Mutating a nanobody against an Arthrobacter HTH gntR-type domain-containing protein

Target sequence, possibly a single domain of the protein: MLIRLTPDNASPLHEQIAGAIRQGILEGSLVDGERLPAAKALGESLGVSLHTVLHAYQDLRGQGLIELRRGRGAVVTAPETASREHATRILDEAARQLAGLGLSTETTLALFRQRLDRGKAS

Starting nanobody, numbered sequentially along the chain: QVQLVESGGGLVQPGGSLRLSCAASGFLIILYGMGWFRQDPGKEREFVAALQGFGDSTAYADSVKGRFTISRDNAKNTLYLQMNNPKPEDTAVYYCARGRSSKGAPSPESYKYWGQGTQVTVSS

Here is the predicted structure of the unmutated complex.
């Protein structure tokens, strides 16, 4: 592995690439409308397969964080700033309340995913 | 968590060469503007070189143009500054910085994360 993503990490390379891009979008460093590199060019630059980068881009598209346009490549579609900030405030309060319960991070995340999935089904 | 770790500083003679490295973690350097700055005690940080995200476009301070080269190795997630023919006035602490966006600019205000710095001393 030639990139400083965590190659001995259990996470697949496509998830590590997607995560790095997602972090940049959510912190506001990669802004709405900004173009990401073509997947082939990014794969060559990182020393990973085109398929790995396309998988990362497809994951980001599925999360609503980029668009993939024929001939235009990947374009950032950041969440509205007000919605992102509001969600952050909700999560900060929830995390503060949950810290007093003695639950592991892993258990807490599993519970939260279950609650999110239930909310979407209703 | 974003980290920038400079290395490669030290003592060098005028006319020699030295290569600074900046190992980045927690982000992909190809996505961001990256820069090298330097600072003498009691002075503001001075722009040295910048590299744009997503490409090979570079900019240099006039005082180092033709002598210093900024580059990156995207697979190693590492930024470099090759310092050829250093002069005593190049003596400073050198800092690696990650931009607030994909653009690299001469202004320190355009950078969000900074390394701890590495000392370069050019003997007189």
């Amino acid at each position: 592995m030639l990139i400083r993503l965590t190659p001995d990490n259990a996470s697949p390379l496509h998830e590590q690439i997607a995560g790095a891009i997602r972090q940049g979008i959510l912190e506001g460093s990669l802004v709405d409308g900004e173009r990401l590199p073509a997947a082939k060019a990014l794969g060559e630059s990182l020393g990973v397969s085109l398929h790995t980068v396309l998988h990362a881009y497809q994951d980001l598209r599925g999360q609503g964080l980029i668009e993939l346009r024929r001939g235009r490549g990947a374009v950032v579609t950041a969440p509205e700033t007000a919605s992102r900030e509001h969600a952050t405030r909700i999560l900060d309060e929830a995390a503060r309340q949950l810290a007093g319960l003695g639950l592991s991070t892993e258990t807490t995340l599993a519970l939260f995913r279950q609650r999110l999935d239930r909310g979407k089904a209703s | 968590q974003v980290q920038l770790v400079e290395s490669g500083g030290g003592l060098v003679q005028p006319g020699g060469s030295l290569r600074l490295s900046c190992a980045a973690s927690g982000f992909l350097i190809i996505l961001y503007g990256m820069g090298w700055f330097r600072q003498d005690p009691g002075k503001e940080r001075e722009f040295v070189a910048a590299l744009q995200g997503f490409g090979d476009s570079t900019a240099y301070a006039d005082s180092v143009k033709g002598r210093f080269t900024i580059s990156r190795d995207n697979a190693k997630n590492t930024l470099y500054l090759q310092m050829n023919n250093p002069k005593p006035e190049d003596t400073a602490v050198y800092y690696c910085a990650r931009g607030r966006s994909s653009k690299g600019a001469p202004s320190p205000e355009s950078y969000k994360y900074w390394g701890q710095g590495t000392q370069v001393t050019v003997s007189s």

Every structure and binding outcome here came from computation rather than experiment.

1. With p.Arg98Thr in CDR3, the parent (the best design so far) was predicted to remain the better binder by far. Arg98 had formed a salt bridge with target Glu27 and a hydrogen bond to target Ser29, whereas the mutant could not be placed reliably on the target. Short, uncharged threonine probably could not replace arginine's reach and positive charge.

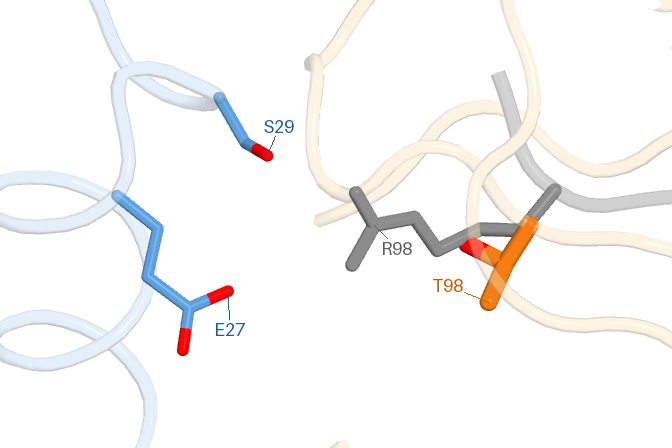
The p.Arg98Thr site with target Glu27 and Ser29, showing the old side chain in gray, the new one in orange and target residues in blue. These views use one predicted model apiece and draw its polar contacts as dashes; the description keeps to bonds found in a majority of the models.

2. The predicted outcome of p.Lys112Gln, also in CDR3, was no real change in binding. Lysine's salt bridge with target Glu27 gave way to a glancing contact, and binder Leu31 traded target Pro37 for Ile21. This salt bridge seemed dispensable, perhaps because binder Arg98 still paired with the same glutamate. The parent kept its lysine.

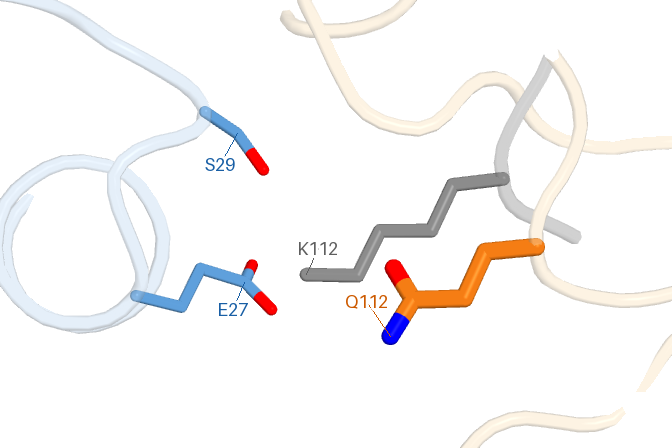
The p.Lys112Gln site with target Glu27 and Ser29.

3. For the p.Leu28Arg mutant in CDR1, modelled binding strength shrank sharply. Leu28 had nestled against target Leu5, Ala20 and Leu46, and with arginine no dependable binding arrangement emerged. A long, charged side chain was likely a poor fit for this nonpolar patch.

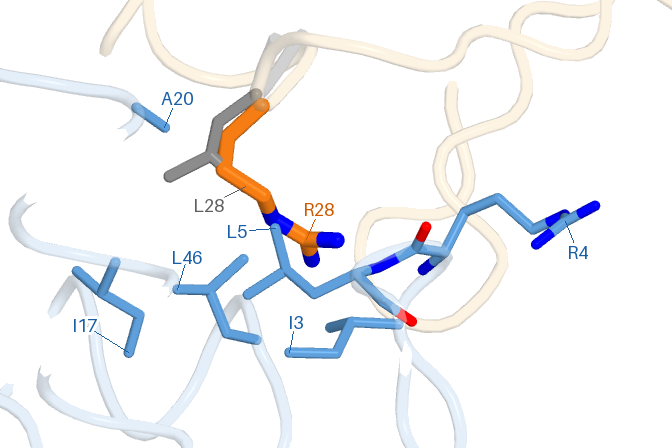
The p.Leu28Arg mutant laid onto the parent's pose, near target Leu5, Ala20 and Leu46.

4. The CDR3 mutation p.Arg98Asn was predicted to reduce binding. Asparagine made no lasting target contact, giving up arginine's links to target Glu27 and Ser29. Binder Lys112 picked up a hydrogen bond to Ser29 and binder Leu31 shifted from target Pro37 to Ile21, but these did not compensate. Like threonine, asparagine appeared to lack the necessary length and charge, so Arg98 stayed.

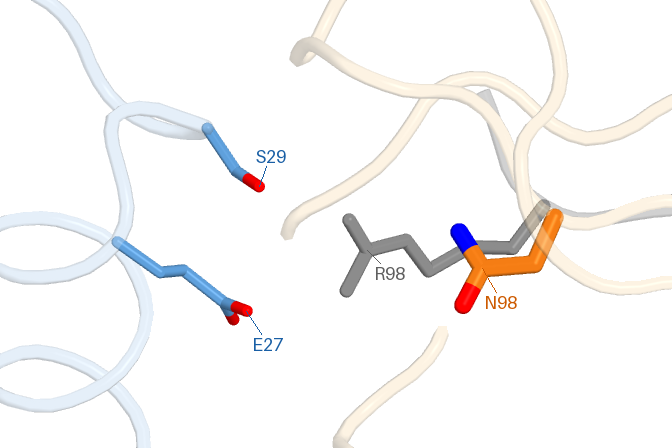
The p.Arg98Asn site with target Glu27 and Ser29.

5. When p.Tyr32Gln was introduced into CDR1, the modelled complex was about as tight as before. Tyrosine had rested against target Ser29, and glutamine hydrogen-bonded to it instead, while binder Arg98 and Arg100 lost their own hydrogen bonds to that serine. Binder Leu31 gained contact with target Ile21, and binder Leu28 lost target Leu5. The exchanges apparently balanced out, and the parent was retained.

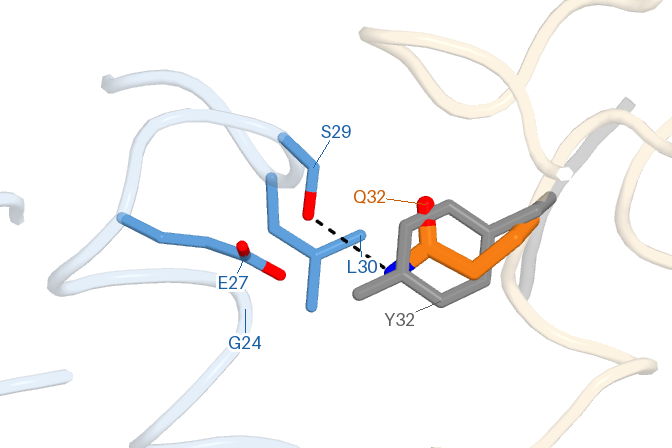
The p.Tyr32Gln site with target Gly24, Glu27, Ser29 and Leu30.

6. Set against the parent, p.Leu28Ser in CDR1 underperformed by a wide margin in predicted binding. Leucine's packing with target Leu5, Ala20 and Leu46 had no trustworthy counterpart, since the mutant's placement was uncertain. Small, polar serine presumably left the patch unfilled, suggesting that avoiding charge was not enough here.

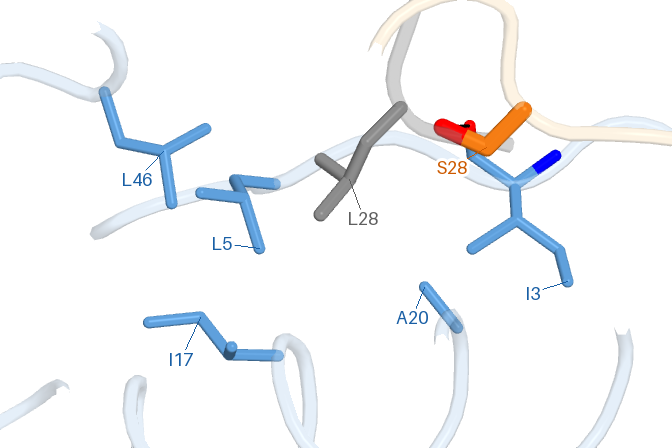
The p.Leu28Ser site with target Leu5, Ile17, Ala20 and Leu46.

7. With p.Ile30Ser in CDR1, the parent was again expected to be much the better binder. Ile30 had leaned on target Leu42, and the serine mutant gave no credible complex. Replacing a branched hydrocarbon with a small hydroxyl-bearing side chain may have removed nonpolar surface needed beside that helix or within the loop itself.

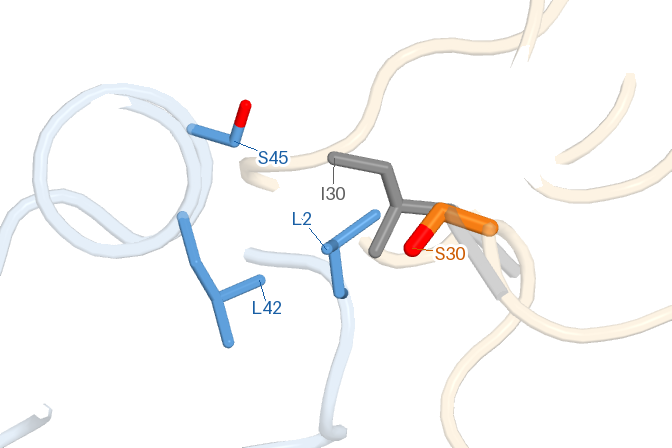
The p.Ile30Ser site with target Leu2, Leu42 and Ser45.

8. The predicted outcome of p.Phe54Pro in CDR2 was a gain in binding. Phenylalanine had packed against target Pro37, which the new proline only grazed, while binder Tyr113 in CDR3 came to rest on target Glu27. The contacts at position 54 did not explain the gain, although removing a bulky ring or stiffening the loop might have let the nanobody sit better. This mutant became the parent.

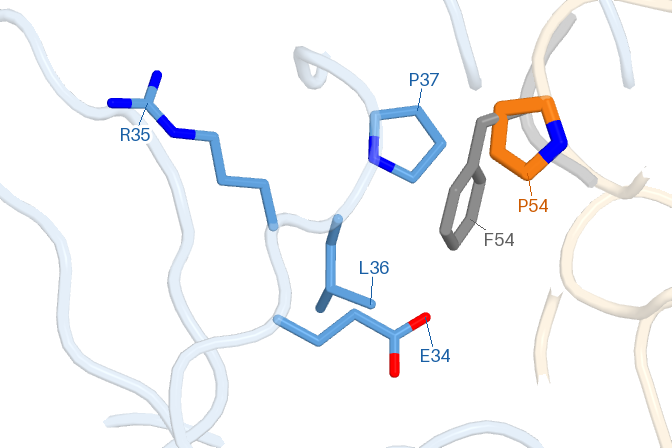
The p.Phe54Pro site with target Glu34, Arg35, Leu36 and Pro37.

9. For the p.Ile30Glu mutant in CDR1, computed binding strength fell steeply. Isoleucine had lain against target Leu42, but with glutamate the nanobody's position could not be established. A carboxylate is costly to shield from water, and together with the serine result this suggested a need for a nonpolar side chain. Ile30 remained.

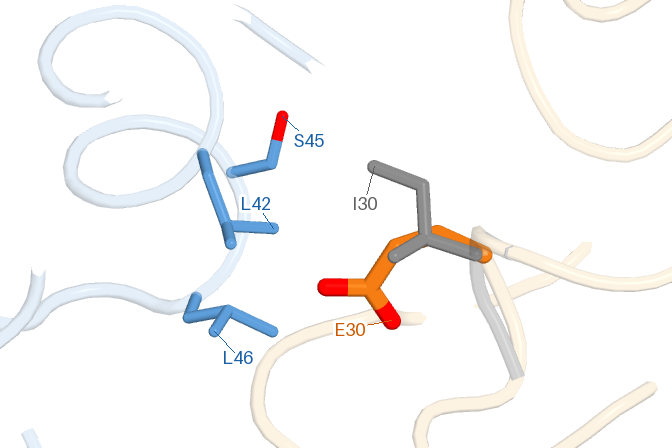
The p.Ile30Glu mutant laid onto the parent's pose, near target Leu42, Ser45 and Leu46.

10. The CDR1 mutation p.Gly26Tyr was predicted to enhance binding. Glycine had only skimmed target Leu5 and Ala20, whereas tyrosine formed a backbone-to-backbone hydrogen bond with Leu5 and packed against target Thr6 and Pro7. Elsewhere, binder Ala75 gained a backbone hydrogen bond with target Ser45, binder Lys112 packed against target Glu27, and binder Tyr113 hydrogen-bonded to target Gln23. Replacing flexible glycine may have steadied the backbone alongside the target's N-terminal loop. The mutant took over as parent.

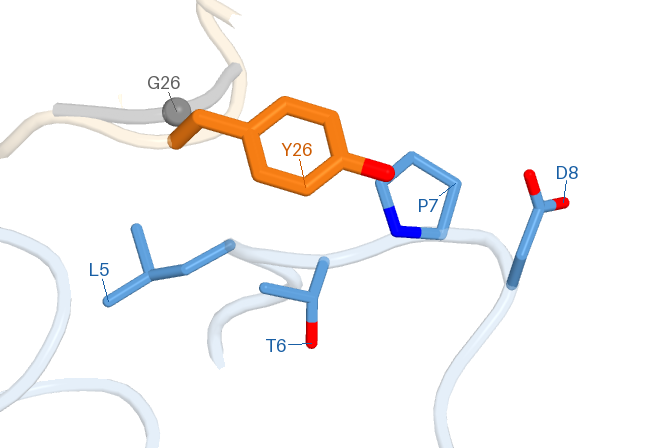
The p.Gly26Tyr site with target Leu5, Thr6, Pro7 and Asp8.

11. When p.Ser57Thr was introduced into CDR2, the modelled complex was essentially no tighter or weaker. Neither residue made sustained contact with the target, so the extra methyl group probably had nothing to engage. The mutation was not kept.

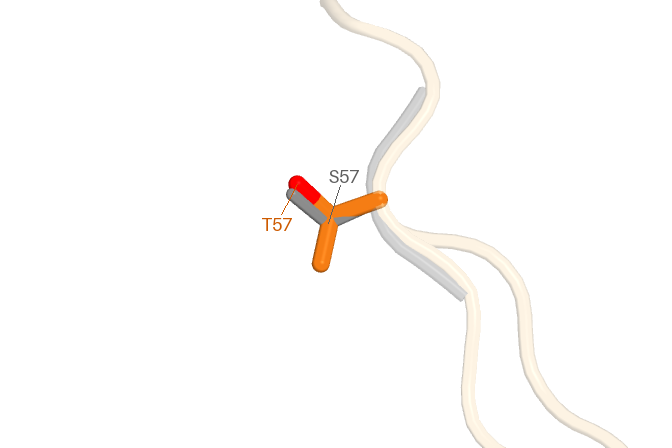
The p.Ser57Thr site, with no target residue close enough to be drawn.

12. Compared with the parent, p.Leu28Asn in CDR1 fell far behind in predicted binding. In this parent Leu28 sat against target Leu5, Ile21 and Leu46, while the mutant had no convincing placement. Asparagine is close to leucine in size but polar. Taken with arginine and serine, it pointed to hydrophobic character as what this site required.

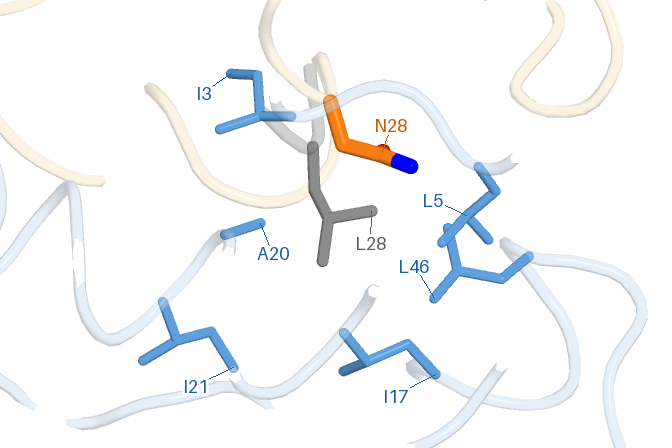
The p.Leu28Asn site with target Leu5, Ala20, Ile21 and Leu46.

13. With p.Tyr26Val in CDR1, the parent was predicted to be roughly matched as a binder. Valine preserved the backbone hydrogen bond with target Leu5 but packed against target Gln23 instead of Thr6 and Pro7. Binder Leu28 swapped target Ile21 for Ala20, and binder Tyr113 lost its hydrogen bond to Gln23. The advantage over glycine therefore seemed to lie in the shared backbone bond more than in the aromatic ring. Tyr26 was retained.

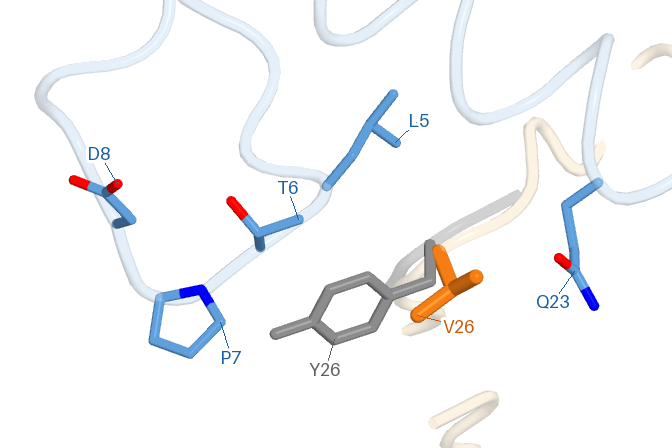
The p.Tyr26Val site with target Leu5, Thr6, Pro7 and Gln23.

14. The predicted outcome of p.Phe27Tyr in CDR1 was little change in binding. Both rings only brushed target Leu5 and Ala20, and the added hydroxyl found no target partner. Binder Lys112 gained a hydrogen bond to the backbone of target Glu27, while binder Tyr26, Arg100 and Tyr113 lost links to target Pro7, Ser29 and Gln23, respectively. The contacts did not show why these losses cost so little. The parent stood.

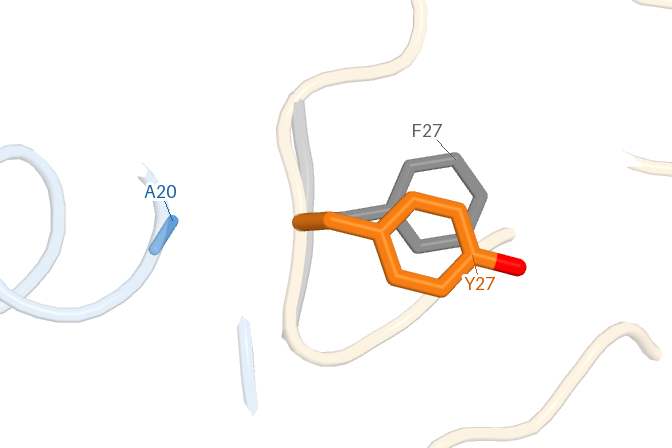
The p.Phe27Tyr site with target Ala20.

15. For the p.Ile30Val mutant in CDR1, modelled binding strength persisted. In this parent isoleucine made only marginal contact with target Leu42 and Ser45, as did valine, and binder Asn74 gained a hydrogen bond to Ser45. Unlike serine and glutamate, valine kept a branched, nonpolar side chain, which seemed to matter more than exact size. The mutation was not adopted.

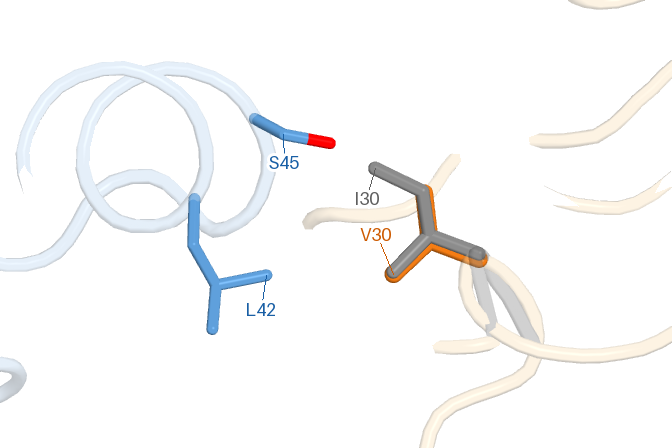
The p.Ile30Val site with target Leu42 and Ser45.

The best design overall carried p.Phe54Pro and p.Gly26Tyr. It was predicted to bind better than the starting nanobody, with moderate confidence in its modelled interface.

Final sequence: QVQLVESGGGLVQPGGSLRLSCAASYFLIILYGMGWFRQDPGKEREFVAALQGPGDSTAYADSVKGRFTISRDNAKNTLYLQMNNPKPEDTAVYYCARGRSSKGAPSPESYKYWGQGTQVTVSS

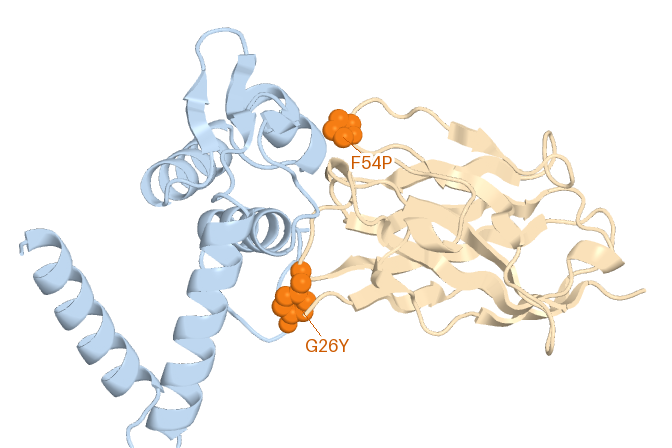
The final complex, with the target in pale blue, the binder in pale orange and the side chains that differ from the start as orange spheres.

The predictions favored a binder that combined nonpolar packing with a long, positive side chain. Binder Leu28 covered target Leu5, Ile21 and Leu46, and binder position 30 suited isoleucine or valine near target Leu42. Polar or charged replacements at either position were the changes most clearly to avoid. Binder Arg98 reached target Glu27 and Ser29, and short, neutral substitutes lowered predicted binding, whereas the charge on binder Lys112 appeared optional.

The models also preferred tyrosine or valine to glycine at binder position 26, with the backbone bonded to target Leu5, and proline to phenylalanine at position 54, for reasons that remained unclear. Binder positions 27, 32 and 57 tolerated the substitutions tried. Binder Leu31, Tyr113 and framework residues 74 to 77 also met the target in the final model, but they were never mutated, so their preferences remained untested.